Q: Which surface of 5-formyltetrahydrofolate cyclo-ligase, from Candidatus Woesearchaeota archaeon, does this 66-residue minibinder cover? The target sequence is: MKSKIRTQLLERRSVLTDKEIQAKSEIIIAKLEELLEFKSAKNILTYVSFNNEVDTHPLIKKYLITKSKSIIVPKVIGERLRLFKITSFSDLKAGKSNILEPVNGEEFVSDKLTISDLILVPGIAFDKEKNRIGYGKGYYDKLLKTTRAKKIALAFDLQIAEKIPAEEHDVQVDKIITEKSIIE
The starting binder, which serves as the first parent sequence, is: SEMRRELLIILYEMKFQLILMIHRAREIRDRAREDGSEYEGIAQEIVETLQPMKRSVRALIDRLLQ

This is the structural model for those sequences.
């Protein structure tokens, strides 16, 4: 069931052009930046967008330049995500999957994230009950269980499914932002 | 430099506000079109006023990042 939804939504997302991704992502990031919890947050843990994901590169570059917030990014090491605070976009290099990952930076312990901090969560599909389907490895489910930071998913509207089957170990996000709406 | 960073902070704030204002104006335009409201034209004029400003701000950001 989840694998059918995953395939369907990946196909749906694949029809977006680069210009559509950029335009929709621009709106999604502006909606994120308007939130009080974003404005007050000191630490932003964000995925580094790849392919047809909501584009986080401009947000990462902006806050590395303005220095008003700390940018923390994940790297897969072994069977889990380890977190790194970066100070320059050049701290990111393409790894084995061509996904940008930190090669420089101070390792960040997830316990340092507070309820006033944010995690930007990727995924393939989401529903209005704030369930999500990821890429199938469970890395984000493990991470999200270890922190009290606000969990904000960034998604295109076309990634909102009618219903996602939830399992006991799945972690819901707190909010989903699309170019058309905010689901909370 | 600190001056470059200060200019970028201004430009990023301008870009953020322009994105939101253009988005809101488009939503109003679309509702006005659906409702047959007299305000569709003004909403569209707001979009057309703000879009060139956003392009100029983006270009300035790009120049400072070089």
């Amino acid at each position: 069931m989840k694998s059918k939804i995953r395939t369907q939504l990946l196909e749906r997302r694949s029809v977006l052009t680069d210009k559509e991704i950029q335009a929709k992502s621009e709106i999604i990031i502006a909606k994120l930046e308007e939130l009080l919890e974003f404005k007050s947050a000191k630490n932003i843990l964000t995925y580094v967008s790849f392919n047809n994901e909501v584009d986080t590169h401009p947000l990462i570059k902006k806050y590395l330049i303005t220095k008003s917030k700390s940018i923390i990014v994940p790297k897969v090491i072994g069977e889990r995500l380890r977190l790194f605070k970066i100070t320059s976009f050049s701290d990111l290099k393409a790894g084995k999957s061509n996904i940008l990952e930190p090669v420089n930076g101070e390792e960040f312990v997830s316990d340092k994230l507070t309820i006033s901090d944010l995690i930007l969560v990727p995924g393939i599909a989401f529903d209005k009950e704030k369930n999500r389907i990821g890429y199938g490895k469970g890395y984000y489910d493990k991470l999200l269980k270890t922190t009290r930071a606000k969990k904000i998913a960034l998604a295109f509207d076309l990634q909102i499914a009618e219903k996602i089957p939830a399992e006991e170990h799945d972690v819901q996000v707190d909010k989903i932002i699309t170019e058309k709406s905010i689901i909370e | 430099s600190e001056m470059r960073r200060e200019l970028l902070i201004i430009l990023y704030e301008m870009k953020f506000q322009l994105i939101l204002m253009i988005h809101r104006a488009r939503e109003i335009r679309d509702r006005a079109r659906e409702d047959g409201s007299e305000y569709e034209g003004i909403a569209q004029e707001i979009v057309e006023t703000l879009q060139p400003m956003k392009r100029s701000v983006r270009a300035l950001i790009d120049r400072l990042l070089q």

A: It covers a mostly helical patch of the target. One helix offers E26, I27, A30, K31, E33 and E34, and K62, I65 and T66 lie beside it, with E179 and K180 in a loop at the edge. The patch is mixed: greasy spots at I27, A30 and I65, ringed by acidic residues and a few lysines. The binder's helix 1 does most of the work. Its R5 hydrogen-bonds to the backbone of target T66, L8 touches I65, Y12 lies on K62, and F16, I19 and L20 gather around A30. Binder H23 reaches I27 and K31, and R24 pairs with E34. Helix 2 adds K54, in a salt bridge with E26, and L65, against I65. Both the structures and the verdicts on binding here are computed from models, not measured in a laboratory.

Q: Start with helix 1 of the binder. What does L to V at position 8 do?

A: Predicted affinity decreases. L8 rests on target I65, and V8 still does, so the contact survives in kind. V is smaller than L, which probably leaves less greasy surface against I65. The parent sequence stays as it is.

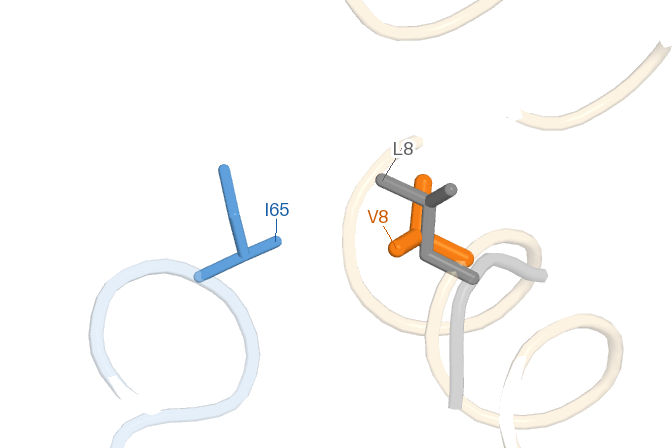
Close-up of the L to V mutation at binder position 8 (old side chain gray, new one orange), with target residue I65 in blue. Throughout, dashed lines are the polar contacts of just the one model drawn; the text follows the consensus of the predictions, so the two can differ.

Q: What about a double mutant, R to Y at position 5 together with I to V at position 19?

A: This mutant scores far below the parent sequence, which is kept. In the parent, R5 holds the backbone of T66 and I19 sits against E26 and A30. In the mutant, neither new side chain has a position the model can be trusted on. Losing the R5 hydrogen bond is a likely cost, but the two mutations come together, so the drop can't be assigned to either.

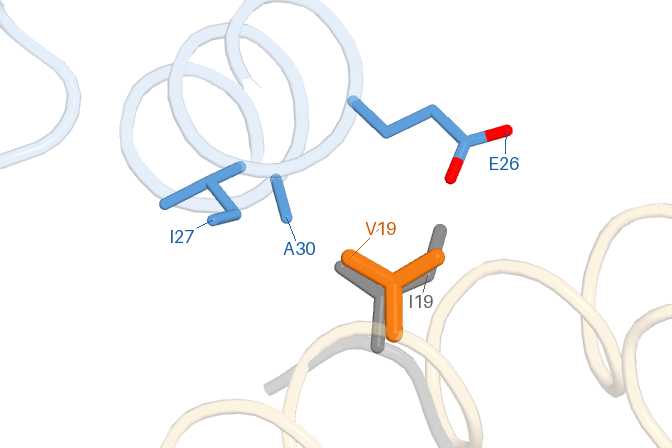
Close-up of the I to V mutation at binder position 19, with target residues E26, I27 and A30.

Q: Near the start of helix 1, how does M to Q at position 3 fare?

A: Predicted binding is essentially unchanged, and the parent sequence stays. M3 makes no lasting contact with the target, and neither does Q3. Swapping a greasy side chain for a polar one therefore alters nothing visible at the interface, which fits the flat result.

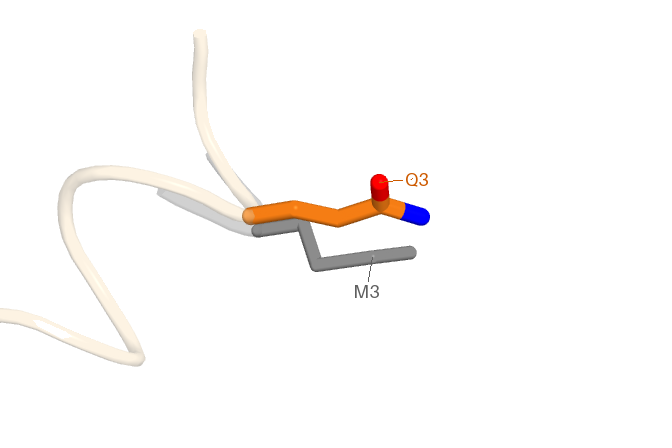
Close-up of the M to Q mutation at binder position 3, with no target residue close enough to be drawn.

Q: Back to position 5, with R to K, which keeps the positive charge. What happens?

A: The mutation is expected to reduce affinity by a large margin, so R5 remains. Oddly, K5 still hydrogen-bonds to the backbone of T66 and even rests against that residue. Elsewhere, binder R24 loses its salt bridge with E34, which may contribute. The local contacts alone don't explain so large a fall.

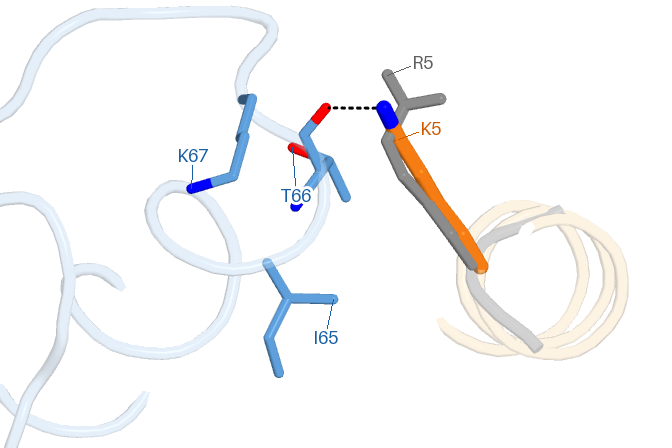
Close-up of the R to K mutation at binder position 5, with target residues I65, T66 and K67.

Q: And R to Q at position 5, which is polar but uncharged?

A: It scores far below the parent sequence, which again carries on. The hydrogen bond from R5 to the backbone of T66 is no longer seen, and Q5 can't be placed reliably. Q is shorter than R and has no charge, so it probably makes a poorer anchor here.

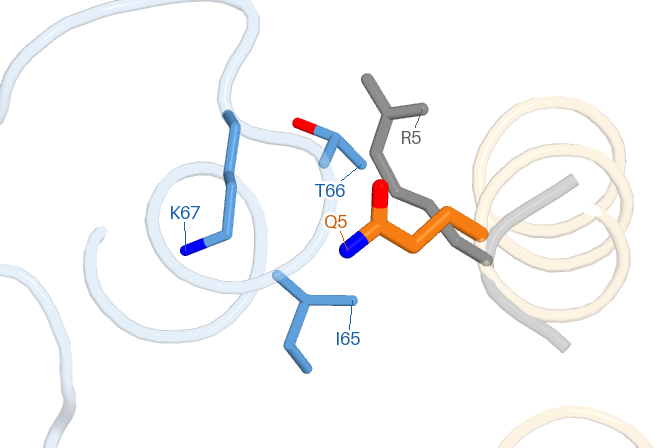
Close-up of the R to Q mutation at binder position 5, with target residues I65, T66 and K67.

Q: What if position 5 goes from R to V while helix 2 takes K to E at position 54?

A: Predicted affinity decreases greatly, and the parent sequence is retained. R5 gives up its hydrogen bond to T66, since the side chain of V can't form one. K54 gives up its salt bridge with target E26, and E54 would put two negative charges near each other. Both changes look unfavorable, yet the pair can't show how much each one costs.

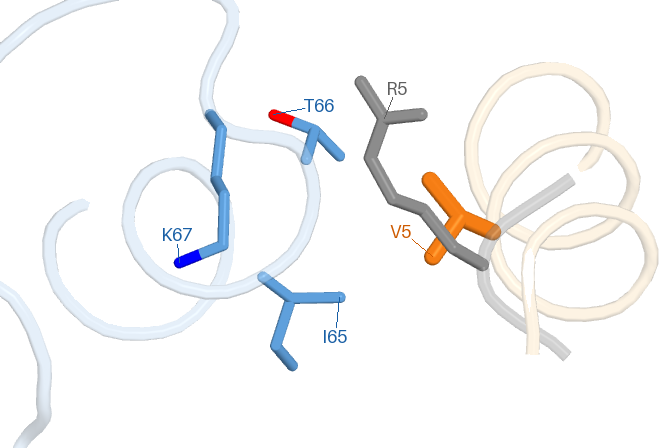
Close-up of the R to V mutation at binder position 5, with target residues I65, T66 and K67.

Q: At the far end of helix 2, what does L to I at position 65 do?

A: It makes almost no difference to predicted binding, and the parent sequence keeps L65. Both L65 and I65 of the binder lie against I65 of the target. The two side chains are equally greasy and the same size, so a near tie is unsurprising.

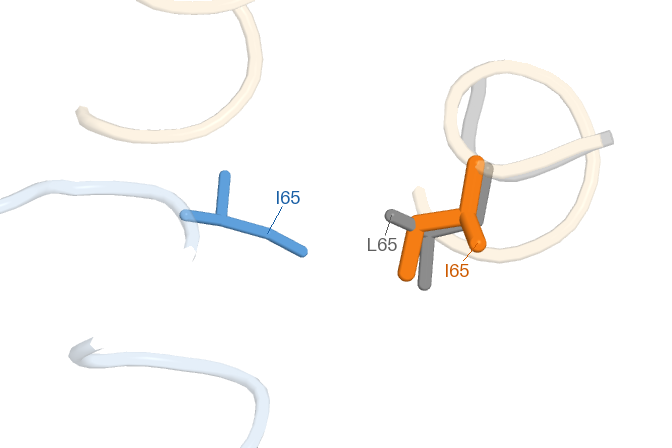
Close-up of the L to I mutation at binder position 65, with target residue I65.

Q: Position 19 lies in the middle of helix 1, near acidic E26. How does I to K do there?

A: Predicted binding is much weaker, so I19 stays. I19 touches both E26 and A30, and the model gives K19 no dependable position. A charge might have been drawn to E26, but it also has to sit beside small, nonpolar A30, and that is probably where it fits badly.

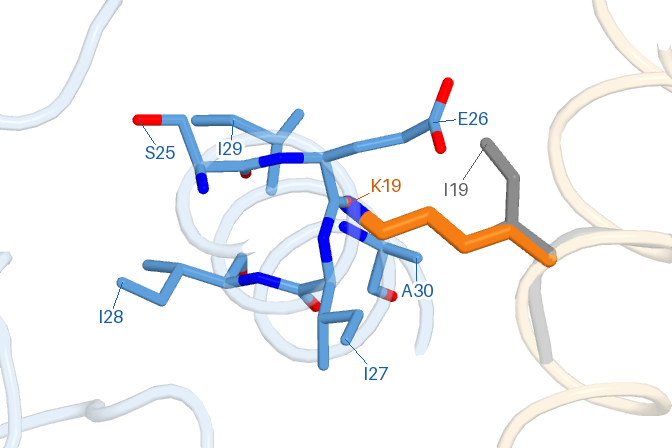
Close-up of the I to K mutation at binder position 19, laid onto the earlier design's pose, with target residues S25, E26, I27, I28, I29 and A30.

Q: Does I to R at position 19 behave differently?

A: No, this mutant also scores far below the parent sequence, which is unchanged. As with K19, the contacts of I19 with E26 and A30 are not replaced by anything the model is sure of. R is large and charged, and the likely lesson is the same: the greasy contact matters more here than a possible attraction to E26.

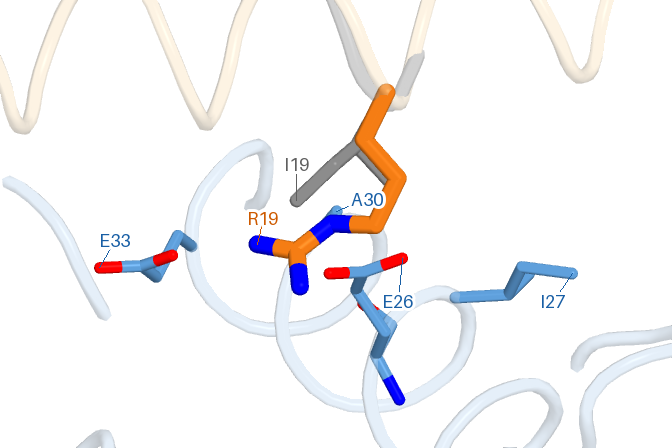
Close-up of the I to R mutation at binder position 19, laid onto the earlier design's pose, with target residues E26, I27, A30 and E33.

Q: One turn earlier on helix 1, what does F to N at position 16 do?

A: Predicted affinity increases, and this mutant becomes the parent sequence. F16 lies across A30, E33 and E34, whereas N16 keeps A30 and hydrogen-bonds to E34. A polar side chain probably suits the two acidic residues better than an aromatic ring. The surroundings shift too: Q17 gains a hydrogen bond to E34, and R5 and Y12 come to rest on T66. In exchange, R5 loses its backbone hydrogen bond, L8 its firm hold on I65, and R24 its salt bridge with E34.

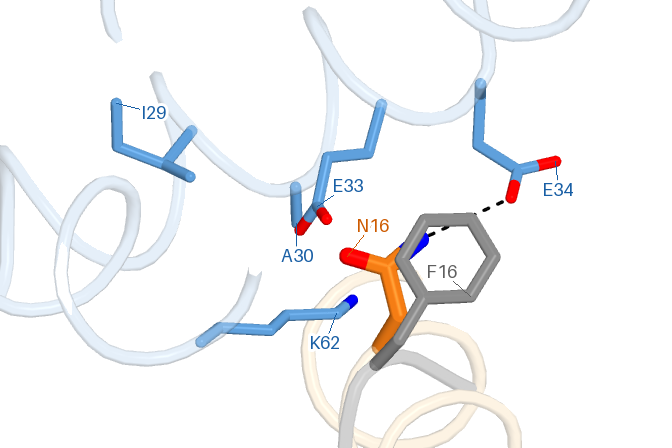
Close-up of the F to N mutation at binder position 16, with target residues I29, A30, E33, E34 and K62.

Q: With N16 now in the parent sequence, what follows from H to L at position 23?

A: The mutation is expected to reduce affinity strongly, and H23 is kept. In the current parent, H23 lies on I27 and hydrogen-bonds to the backbone of E179 in the target's loop. L23 makes only faint contact with I27, K31 and E179, and nearby L20 lets go of K31. A greasy side chain can't form that hydrogen bond, which probably accounts for part of the loss.

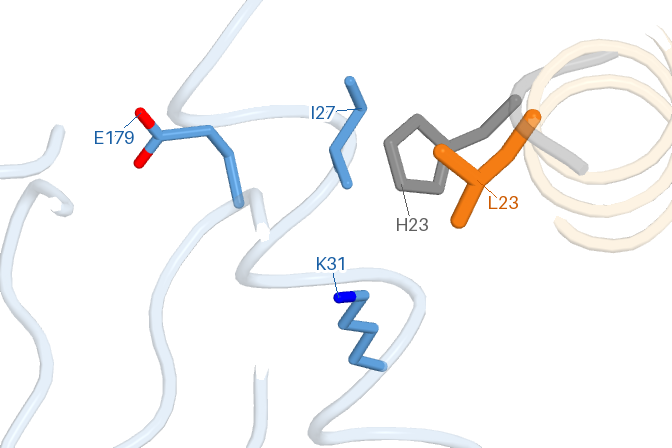
Close-up of the H to L mutation at binder position 23, with target residues I27, K31 and E179.

Q: Y12 sits near a lysine on the target. What does Y to E at position 12 do?

A: It scores far below the parent sequence, so Y12 stays. Y12 covers both K62 and T66, while E12 touches only K62. N16 does gain a hydrogen bond to the backbone of A30, but that doesn't rescue the mutant. Opposite charges at E12 and K62 evidently aren't enough in the prediction, perhaps because the broad aromatic surface is lost.

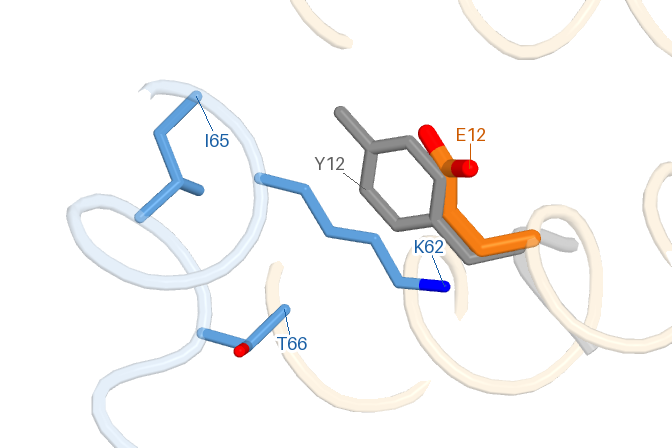
Close-up of the Y to E mutation at binder position 12, with target residues K62, I65 and T66.

Q: What about another pair on helix 1, L to Y at position 8 with L to A at position 20?

A: Predicted binding is far weaker, and the parent sequence is unchanged. L8 now has only a light touch on I65, but L20 is well engaged with A30, K31 and E34. Neither Y8 nor A20 is placed with confidence. A is much smaller than L and would probably leave a gap, though the share due to each mutation is unknown.

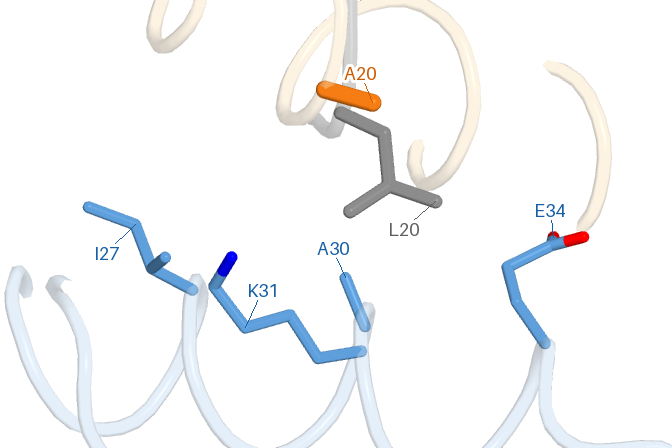
Close-up of the L to A mutation at binder position 20, with target residues A30, I27, K31 and E34.

Q: And a pair spanning both helices, Y to R at position 12 with L to H at position 65?

A: Predicted affinity decreases sharply, so both original residues remain. Y12 gives up its place on K62 and T66, L65 its place on I65, and the model is unsure where either replacement goes. R12 would bring a positive charge towards K62, a likely drawback, but the result belongs to the pair.

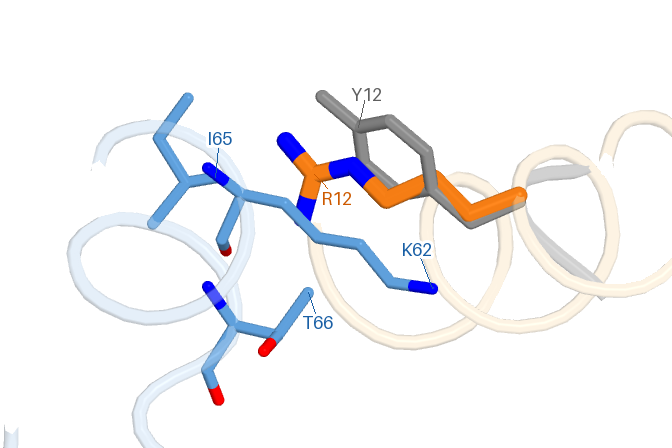
Close-up of the Y to R mutation at binder position 12, laid onto the earlier design's pose, with target residues K62, I65 and T66.

Q: Next, L to W at position 20 combined with H to E at position 23?

A: This mutant scores far below the parent sequence, which carries on. L20's contacts with A30, K31 and E34 and H23's with I27 and the E179 backbone have no reliable successors. W is much bulkier than L and may not fit the same space, while E23 brings a negative charge near E179. The two effects can't be separated.

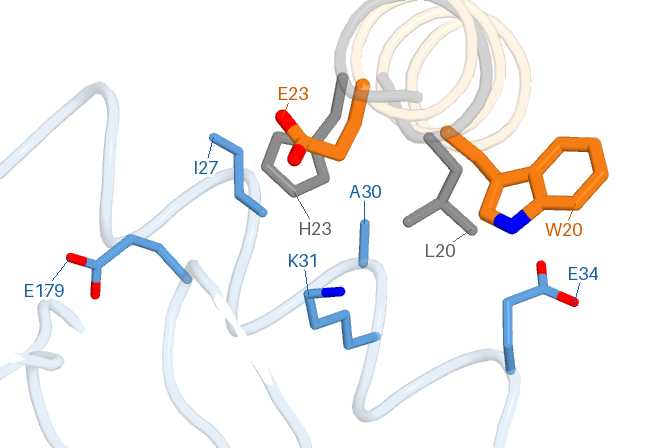
Close-up of the L to W and H to E mutations at binder positions 20 and 23, with target residues I27, A30, K31, E34 and E179.

Q: M to Q at position 3 comes up again, this time alongside N16. What is the outcome?

A: Predicted binding is stronger, and Q3 joins N16 in the parent sequence. As before, neither M3 nor Q3 has a lasting contact with the target, so the contacts don't explain the gain. The same mutation was neutral in the starting design, so its value seems to depend on the rest of the sequence.

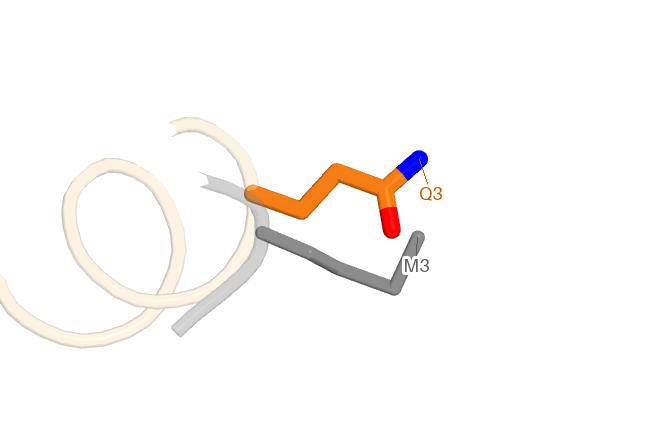
Close-up of the M to Q mutation at binder position 3, with no target residue close enough to be drawn.

Q: What happens with K to L at position 15 and N to K at position 16 together?

A: The pair is expected to enhance affinity, and it enters the parent sequence. N16 touches A30 and E33 and hydrogen-bonds to E33. K16 keeps those two neighbors and forms a salt bridge with E34, a plausible benefit beside two acidic residues. Position 15 has no steady target contact before or after. Because the mutations arrive together, the gain can't be credited to K16 alone.

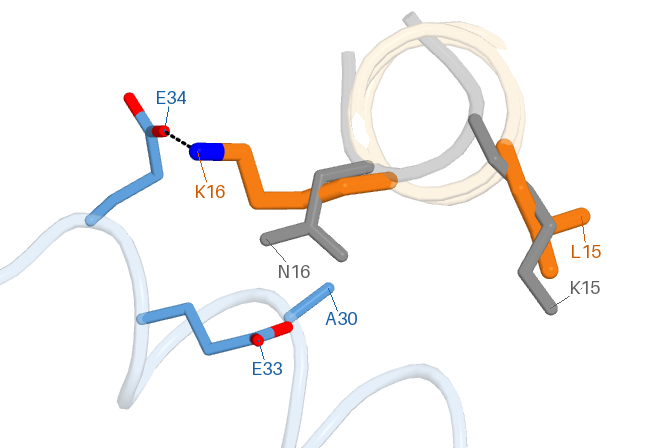
Close-up of the N to K and K to L mutations at binder positions 16 and 15, with target residues A30, E33 and E34.

Q: Which sequence is the best overall, and how does it differ from the start?

A: The best is this last mutant, which carries Q3, L15 and K16 and scores far above the starting design. Its predicted interface is a confident one. R5 again hydrogen-bonds to the backbone of T66, K54 and R58 both form salt bridges with E26, and Q17 hydrogen-bonds to E34. One blemish remains: binder E13 sits close to E34, like charge near like. The full sequence is: SEQRRELLIILYEMLKQLILMIHRAREIRDRAREDGSEYEGIAQEIVETLQPMKRSVRALIDRLLQ

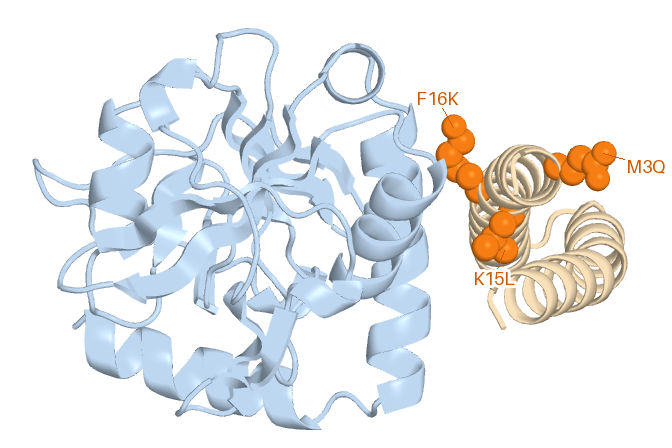
The whole final complex, with the target in pale blue, the binder in pale orange, and the side chains that differ from the start as orange spheres.

Q: So what does this target want from a binder?

A: The predictions favor a helix with a greasy stripe flanked by well-placed polar and positive groups. At position 5 they favor R, reaching the backbone of T66; K and Q each fall far short on their own, and Y and V do so in pairs. At position 12 they favor aromatic Y over K62 and T66. E fails there alone, and R fails in a pair.

Position 19 needs a greasy side chain against I27 and A30, and I is the safe choice. K and R are both poor despite nearby E26, while V is untested on its own. L at position 20 also looks well suited to A30 and K31, but A and W were only tried alongside other mutations, so that advice is tentative. H at position 23 is worth keeping for I27 and the E179 backbone, since L there is much worse.

Position 16 faces E33 and E34 and favors a polar or positive side chain over F. N helps by itself, and K does well together with L15. K at position 54 makes sense opposite E26, though its reversal to E was only seen with a change at R5.

At the edges, L8 is modestly better than V in the starting design, and L and I are interchangeable at position 65. Q at position 3 is neutral or helpful depending on the background, for reasons the contacts don't show. Above all, the predictions advise against putting charge into the greasy center at position 19, or trading away R5, Y12 or H23 for a side chain that matches only part of what they do.